Mutating an antibody Fv against a DUF302 protein

The target was a bacterial DUF302 domain-containing protein: MQYIETSTKSVQEVVDTIKQIAPKYKFGVLNVSNMKEILNSKGFDFKEECQIIDICNPSIANDFLSADIAIACVLPCKITVYTQDNETMIILNSLVQLVDDVNPDLVEVAQNAQEELLKIIDEAK

The starting Fv, with its heavy (H:) and light (L:) chains each numbered sequentially, was: VH: EVQLVQSGAEVKKPGASVKVSCKASGYTFTIYYLHWVRQAPGQGLEWIGGILPVNGRTKYRRKFQGRVTMTADTSTSTVYMELSSLRSEDTAVYYCTRLKFLPYENSGEYWGQGTLVTVSS VL: DVQVTQSPSSLSASVGDRVTITCRSSQSALFIRGKNLFSWYLHKPGKAPQLLIYGASNRESGVPDRFSGSGSGTDFTLTISSLQPEDFATYYCLQRHNLLSTFGQGTKVEIK

The predicted pose of the binder on its target:
Amino acid sequence: MQYIETSTKSVQEVVDTIKQIAPKYKFGVLNVSNMKEILNSKGFDFKEECQIIDICNPSIANDFLSADIAIACVLPCKITVYTQDNETMIILNSLVQLVDDVNPDLVEVAQNAQEELLKIIDEAK
Amino acid sequence: EVQLVQSGAEVKKPGASVKVSCKASGYTFTIYYLHWVRQAPGQGLEWIGGILPVNGRTKYRRKFQGRVTMTADTSTSTVYMELSSLRSEDTAVYYCTRLKFLPYENSGEYWGQGTLVTVSS
Amino acid sequence: DVQVTQSPSSLSASVGDRVTITCRSSQSALFIRGKNLFSWYLHKPGKAPQLLIYGASNRESGVPDRFSGSGSGTDFTLTISSLQPEDFATYYCLQRHNLLSTFGQGTKVEIK
């Protein structure tokens, strides 16, 4: 299940806003992959904006990894901001569903993280 | 505010089935397990099972395995519990609940008002 | 299945008494360091159960500080430091293990 939002801001404006907002929720942005830049640097003519944000709350990540280190396969959380049909789109895959597929015992940890991520997206959009 | 609102009382004969609904509001329905707990007259609380609406994953107490089915309708934010092959000892108040075990900020515990199911010949 | 043994099954007490209820589980409730999947409930006829303590020792919002929980792993205790008239009820512990939730048998606290 995906959570999808739209924005009247540009992709870069949404990404920059997420970076600014995330610390209020105790999340840090670990990395942003600009897929348009990466693909164009490899010789492809990719026209859409697509930025993939790796985002992490260290305390929540510690709870996840301390309980089951194999859960690292679905971490860090990702927020993707991209263009589609001249609109800015923000997508988040359900962390709860991803975690339940790997280790159902960790769902309560995932619920909390996902609610905080949705608040970040709502404020940034 | 979070609310869990259950369907009304049911009277059933032995061997029938009952389907109780629980409509959730005020929170992200898809990502929290909803549980069913019952209490028969003069008995303690008994956990029946739970469902995670985002993927329909269910977990049932062994005693109820094969007689209980839980389903979720995300379009109406409603969970259903169906109990089949009813017996007199299934007479109980049935609660839906969102349970809290861990001290996370978004964790909260909520109970429905209860649904009386009476099984009598 | 997890077995949760709650004791005593009933007790008689007066207002102002200190009351202690224990639960012992066949399986550890420890989730990670300092976090146990264990809760205490108060239940009165005709009402939904009321959460008192979650995570073994965390008092739920609005619960009076005469209620406290302690323990870790397999052994847990609910303490009422000074029993009040509204505290005459049945108390349950609840544990989660491998996605299964198991109530103790209950402790009925009656007026002496």
């Amino acid at each position: 299940m995906q959570y999808i939002e739209t924005s009247t801001k540009s992709v870069q404006e949404v990404v920059d806003t997420i970076k600014q907002i995330a610390p209020k929720y105790k999340f840090g942005v670990l990395n942003v992959s600009n897929m348009k830049e990466i693909l164009n640097s490899k010789g492809f003519d990719f026209k859409e904006e697509c930025q993939i944000i790796d985002i992490c709350n260290p305390s929540i990540a510690n709870d996840f990894l301390s309980a089951d280190i194999a859960i690292a396969c679905v971490l860090p959380c990702k927020i993707t901001v991209y263009t589609q049909d001249n609109e800015t789109m923000i997508i988040l895959n359900s962390l709860v569903q991803l975690v339940d597929d790997v280790n159902p015992d960790l769902v309560e940890v995932a619920q909390n993280a996902q609610e905080e991520l949705l608040k970040i997206i709502d404020e940034a959009k | 505010e979070v609310q869990l609102v259950q369907s009304g009382a049911e009277v059933k004969k032995p061997g029938a089935s009952v389907k109780v609904s629980c409509k959730a509001s005020g929170y992200t329905f898809t990502i929290y397990y909803l549980h069913w707990v019952r209490q028969a007259p003069g008995q303690g609380l008994e956990w029946i099972g739970g469902i995670l609406p985002v993927n329909g994953r269910t977990k049932y107490r062994r005693k109820f395995q094969g007689r209980v089915t839980m389903t979720a309708d995300t379009s109406t934010s409603t969970v259903y519990m169906e109990l089949s092959s009813l017996r007199s000892e299934d007479t109980a108040v049935y609660y839906c609940t969102r349970l809290k075990f861990l001290p996370y900020e978004n964790s909260g515990e909520y109970w429905g008002q209860g649904t009386l199911v009476t099984v009598s010949s | 299945d997890v077995q949760v043994t709650q004791s005593p099954s009933s007790l008689s007490a007066s207002v102002g008494d200190r009351v202690t209820i224990t639960c012992r589980s066949s399986q550890s409730a420890l989730f990670i360091r300092g976090k146990n999947l264990f809760s205490w409930y108060l239940h009165k006829p005709g009402k939904a159960p009321q959460l008192l303590i979650y995570g073994a020792s965390n008092r739920e919002s609005g619960v009076p500080d005469r209620f406290s929980g302690s323990g870790s792993g397999t052994d847990f205790t609910l303490t009422i430091s000074s029993l009040q008239p509204e505290d005459f009820a049945t108390y349950y512990c609840l544990q989660r293990h491998n996605l299964l939730s198991t109530f103790g048998q209950g402790t009925k606290v009656e007026i002496k």

All structures and binding changes here are computed predictions of each variant's interface, not measurements.

1. H:Tyr32Ile gave a predicted loss in binding against the starting design, which remained the template. In CDR-H1, the tyrosine had rested against target Gln111 and Glu115 and hydrogen-bonded to Glu115. With isoleucine, which has neither a ring nor a hydroxyl, the antibody could not be placed reliably. A flat, hydrogen-bonding side chain probably suited this spot better.

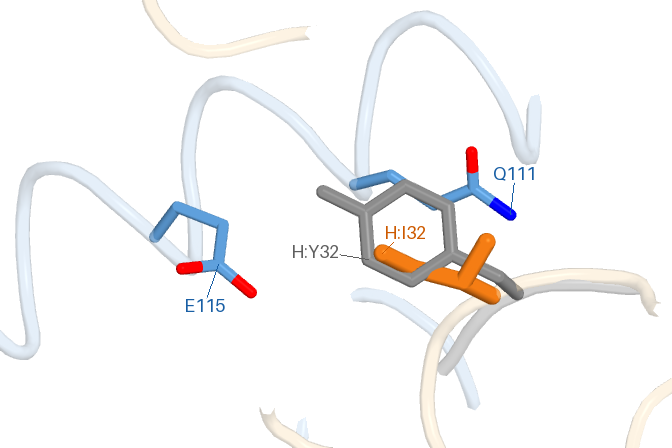
H:Tyr32Ile is shown with target Gln111 and Glu115, with the old side chain gray, the new one orange and target residues blue. Dashes in these pictures mark polar contacts in a single prediction; the text follows the consensus of the predictions, so the two can differ.

2. Combining H:Phe101Tyr with L:Arg96Ile led to a predicted loss, and neither was kept. Both original residues had engaged target Glu108, H:Phe101 in CDR-H3 through a backbone hydrogen bond and L:Arg96 in CDR-L3 through a salt bridge. Removing the positive charge was a plausible cause, but the variant's binding geometry was uncertain and the mutations were not tested separately.

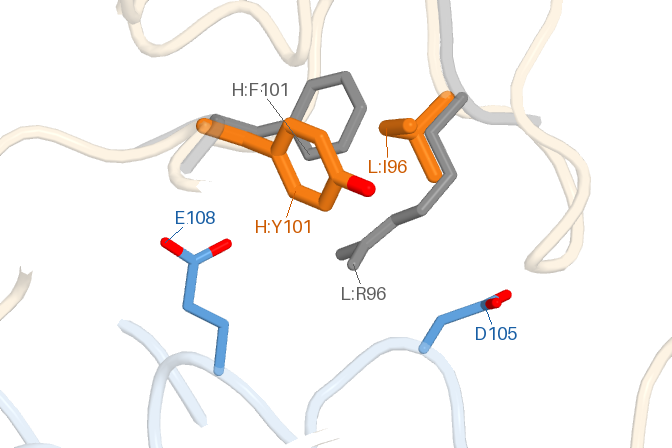
H:Phe101Tyr and L:Arg96Ile are shown with target Asp105 and Glu108.

3. H:Tyr32His and H:Phe101Arg together produced a predicted loss, leaving the template unchanged. Histidine preserved the tyrosine's contacts with target Gln111 and Glu115, while arginine replaced the backbone hydrogen bond to target Glu108 with a salt bridge. The cost may have arisen elsewhere, since hydrogen bonds from H:Thr28 to target Glu115 and from H:Asn106 to target Asn112 disappeared.

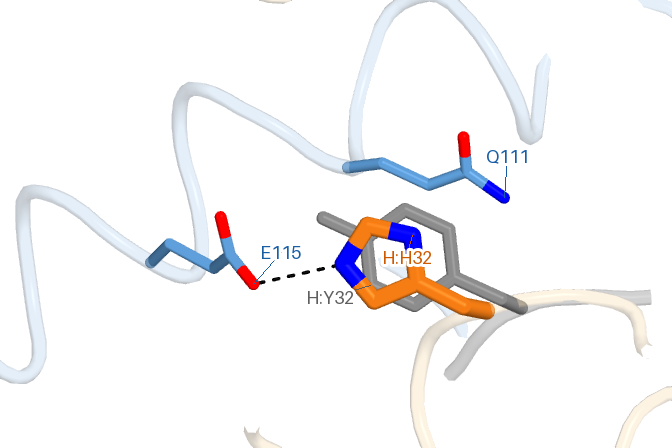
H:Tyr32His is shown with target Gln111 and Glu115.

4. H:Thr28Ile left predicted binding about the same and was not adopted. This CDR-H1 position exchanged a hydrogen bond to target Glu115 for packing against target Tyr3, Glu115 and Leu118. H:Asn106 also lost contact with target Asn112 and Glu115. The added nonpolar contact seemed only to offset what was given up.

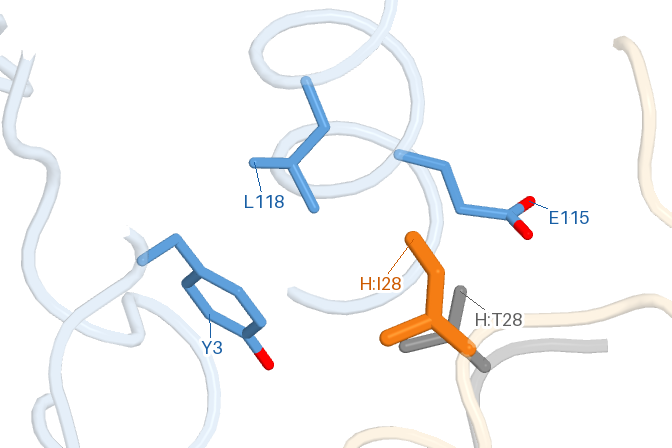
H:Thr28Ile is shown with target Tyr3, Glu115 and Leu118.

5. With H:Tyr33Trp and L:Asn36Asp, the prediction was essentially unchanged, so the template stayed. H:Tyr33 in CDR-H1 had hydrogen-bonded to target Asp100 and leaned on Val107, whereas the bulkier tryptophan only grazed target Val107 and Gln111. Neither residue at L:36 in CDR-L1 made a steady contact. The tyrosine's hydrogen bond therefore looked dispensable.

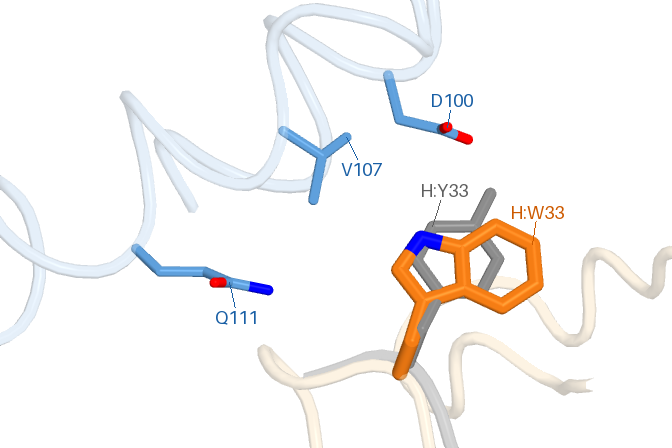
H:Tyr33Trp is shown with target Asp100, Val107 and Gln111.

6. H:Ile31Lys caused a large predicted loss and was discarded. This CDR-H1 isoleucine had nestled against target Val96, Gln114 and Glu115, with a backbone hydrogen bond to Gln111. The lysine variant yielded no dependable arrangement of the complex. Even with a glutamate nearby, placing a charge in a closely packed site probably cost too much, because charged groups prefer to stay surrounded by water.

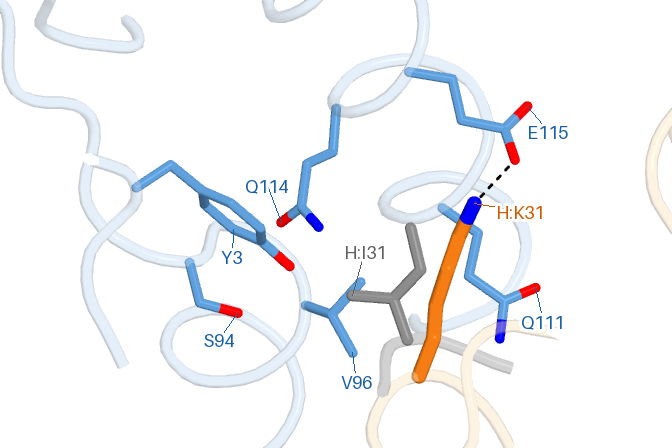
H:Ile31Lys is shown with target Tyr3, Ser94, Val96, Gln111, Gln114 and Glu115.

7. Pairing H:Ile31Lys with H:Leu52Lys resulted in a large predicted loss, and the template stood. H:Leu52 in CDR-H2 had lain against target Val96 and Asp100, so both mutations put charges beside the same valine. The antibody's position was again unresolved. Because H:Ile31Lys was so damaging alone, this step revealed little about lysine at H:52.

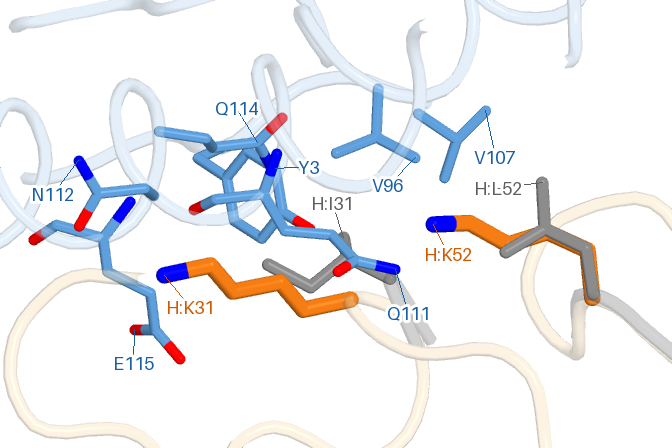
H:Ile31Lys and H:Leu52Lys are overlaid on the earlier design's pose, with target Tyr3, Val96, Val107, Gln111, Asn112, Gln114 and Glu115.

8. L:Leu37Arg brought a large predicted gain, and the variant became the template. The CDR-L1 leucine had made no lasting contact. Arginine formed salt bridges with target Asp105 and Glu108, hydrogen-bonded to the Asp105 backbone and lay along Glu108. Its long reach and broad, positive guanidinium group apparently suited this acidic patch. That seemed to outweigh the loss of backbone hydrogen bonds from H:Phe101 and H:Leu102 to target Glu108, and of H:Tyr33's packing against target Val107.

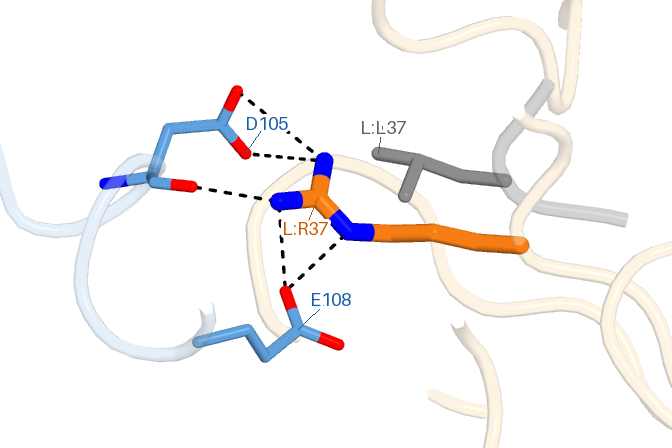
L:Leu37Arg is shown with target Asp105 and Glu108.

9. H:Asn55Pro plus L:Arg33Gly showed a predicted loss against the new template and was dropped. In CDR-H2, proline still touched target Asp100 but could not donate the hydrogen bond that asparagine had. In CDR-L1, glycine removed a salt bridge to target Asp63. Either missing interaction could have mattered, as could the effects of proline and glycine on loop flexibility.

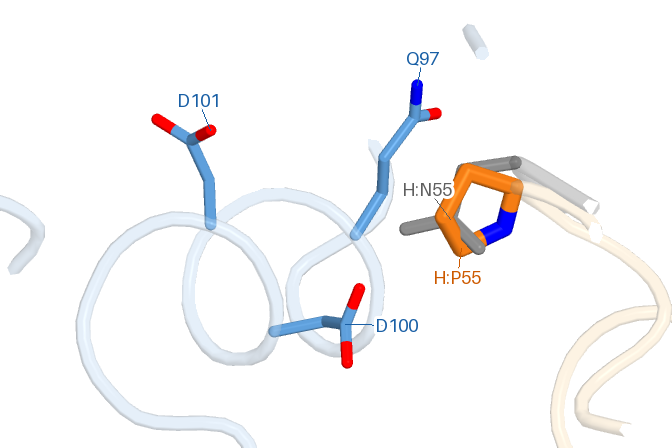
H:Asn55Pro is shown with target Gln97, Asp100 and Asp101.

10. H:Tyr33Arg and L:Arg96Lys delivered a predicted gain, and both entered the template. L:Arg96 had by now been only skimming target Glu108, whereas lysine settled against it and formed a salt bridge. H:33 stayed in marginal contact. Elsewhere, some packing shifted, with H:Thr28 reaching target Leu118 and H:Tyr104 trading target Asn112 for Ile60. The restored salt bridge offered one explanation, although neither mutation was isolated.

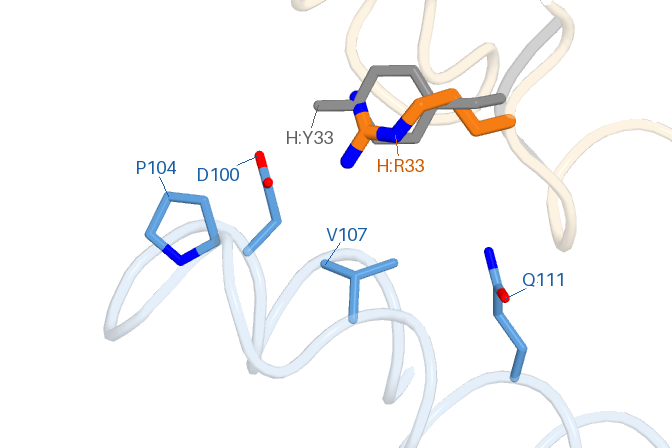
H:Tyr33Arg is shown with target Asp100, Pro104, Val107 and Gln111.

11. H:Val54Pro made no appreciable difference to predicted binding and was set aside. The CDR-H2 valine had contacted target Met1 and Gln97, and proline retained only Met1. Another small nonpolar residue thus seemed acceptable here, and the Gln97 contact probably contributed little.

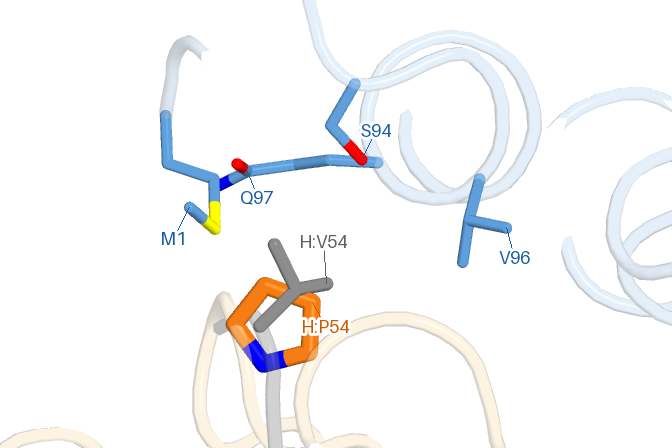
H:Val54Pro is shown with target Met1, Ser94, Val96 and Gln97.

12. After H:Leu52Val, predicted binding held roughly level, and the template kept its leucine. That side chain had covered target Val96, Asp100 and Val107, while the shorter valine scarcely reached Val96 and Asp100. H:Arg57 picked up a contact with target Pro104, which may have compensated, or close packing at H:52 may simply have been unnecessary.

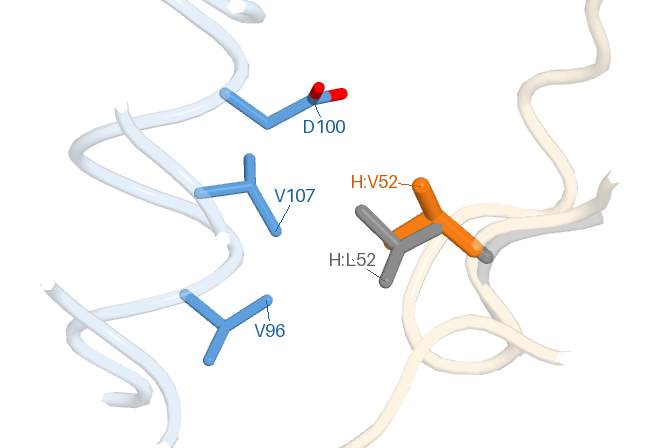
H:Leu52Val is shown with target Val96, Asp100 and Val107.

13. Introducing H:Arg33Ile with L:Phe38Leu yielded a predicted gain, and both were carried forward. Arginine had brushed target Asp100, Pro104, Val107 and Gln111, and isoleucine stayed in light contact with just Val107 and Gln111. L:38 in CDR-L1 had no steady contact before or after. H:Tyr104 regained its packing against target Asn112, but other packing was lost, so the contacts did not clearly explain the gain.

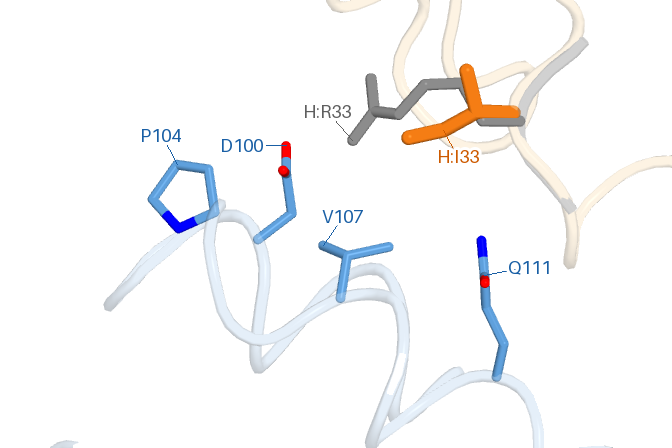
H:Arg33Ile is shown with target Asp100, Pro104, Val107 and Gln111.

14. H:Ile33Val with H:Leu52Thr was about neutral in the prediction and did not replace the template. A backbone hydrogen bond to target Gln111 appeared at H:Val33 as the one from H:Ile31 vanished, perhaps an even exchange. Threonine largely withdrew from target Val96 and Asp100, again suggesting that H:52 tolerated a smaller, uncharged side chain.

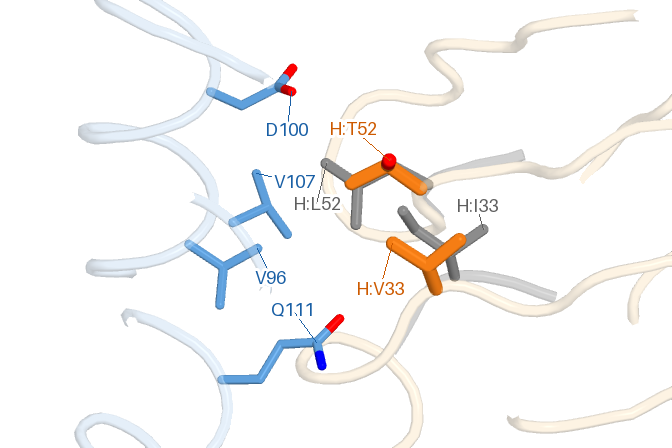
H:Leu52Thr and H:Ile33Val are shown with target Val96, Asp100, Val107 and Gln111.

15. For H:Ile31Tyr with L:Arg37Lys, the result was a large predicted loss, and both were rejected. Tyrosine kept the backbone hydrogen bond to target Gln111, but its packing moved from Gln111, Gln114 and Glu115 to Val96, Gln114 and Leu118. Neighboring H:Thr28 and H:Thr30 lost packing, possibly crowded by the ring. Lysine still engaged target Glu108 and the Asp105 backbone but lacked the Asp105 salt bridge. Either mutation could have been responsible.

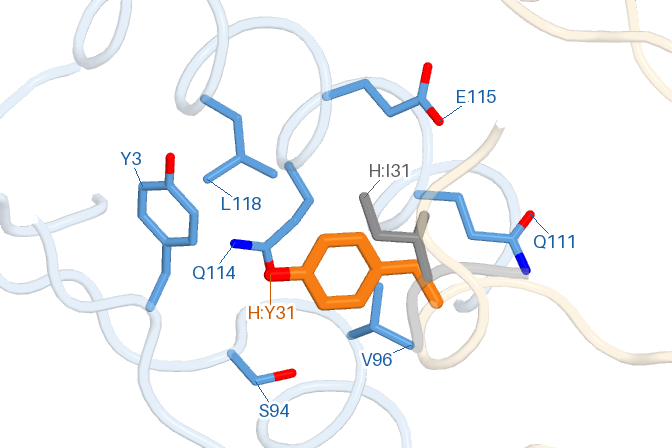
H:Ile31Tyr is shown with target Tyr3, Ser94, Val96, Gln111, Gln114, Glu115 and Leu118.

16. L:Ile32Gln and L:Arg37Lys together gave a large predicted loss, so the template was retained. In CDR-L1, glutamine replaced isoleucine's packing against target Asp63 and Ala67 with a hydrogen bond to the Asp63 backbone. Lysine again missed the salt bridge to target Asp105, and H:Leu102 and L:Lys96 lost their packing against target Glu108. The large losses in both variants containing L:Arg37Lys suggested that charge alone could not replace arginine, though this mutation was never tested by itself.

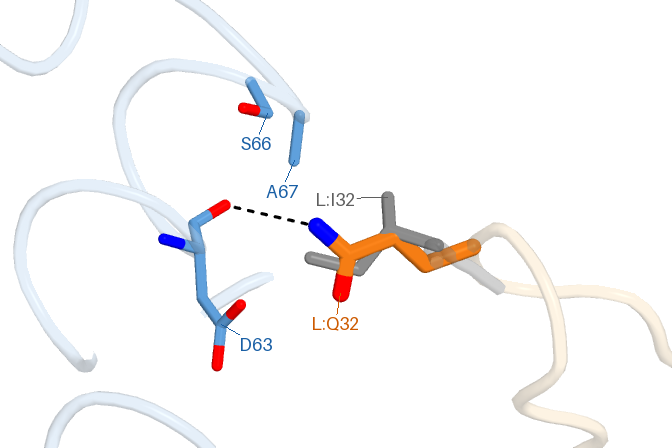
L:Ile32Gln is shown with target Asp63, Ser66 and Ala67.

The best design was the template from step 13, which differed from the start by H:Tyr33Ile, L:Leu37Arg, L:Phe38Leu and L:Arg96Lys. It showed a large predicted gain over the starting Fv, with a confidently modelled interface. Its sequence was: VH: EVQLVQSGAEVKKPGASVKVSCKASGYTFTIYILHWVRQAPGQGLEWIGGILPVNGRTKYRRKFQGRVTMTADTSTSTVYMELSSLRSEDTAVYYCTRLKFLPYENSGEYWGQGTLVTVSS VL: DVQVTQSPSSLSASVGDRVTITCRSSQSALFIRGKNRLSWYLHKPGKAPQLLIYGASNRESGVPDRFSGSGSGTDFTLTISSLQPEDFATYYCLQKHNLLSTFGQGTKVEIK

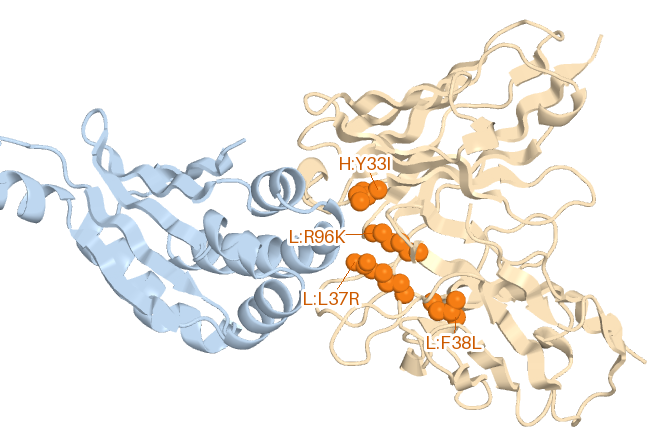
The whole final complex is shown with the target pale blue, the binder pale orange and the side chains that differ from the start as orange spheres.

Above all, the predictions favored positive side chains facing the target's acidic patch at Asp105 and Glu108. Arginine at L:37 bridged both residues and was the only mutation to give a predicted gain on its own. Lysine at L:96 also paired with target Glu108, but like isoleucine at H:33 and leucine at L:38, it was favored as part of a double mutation.

The predictions also favored keeping the branched, nonpolar H:Ile31 and the aromatic, hydrogen-bonding H:Tyr32 against the target helix bearing Gln111, Gln114 and Glu115. Evidence from paired mutations supported a hydrogen bond donor at H:55 for target Asp100, a positive charge at L:33 for target Asp63 and, more tentatively, a nonpolar residue at L:32. H:Arg57, H:Tyr104, H:Asn106 and L:Lys35 supplied further polar contacts but were never varied.

There was room for modest, uncharged substitutions at H:28, H:52 and H:54, though without predicted benefit. The changes to avoid, according to the predictions, were lysine at H:31, isoleucine at H:32 and probably any that deprive the target's acidic residues of their partners, including the seemingly conservative exchange of arginine for lysine at L:37.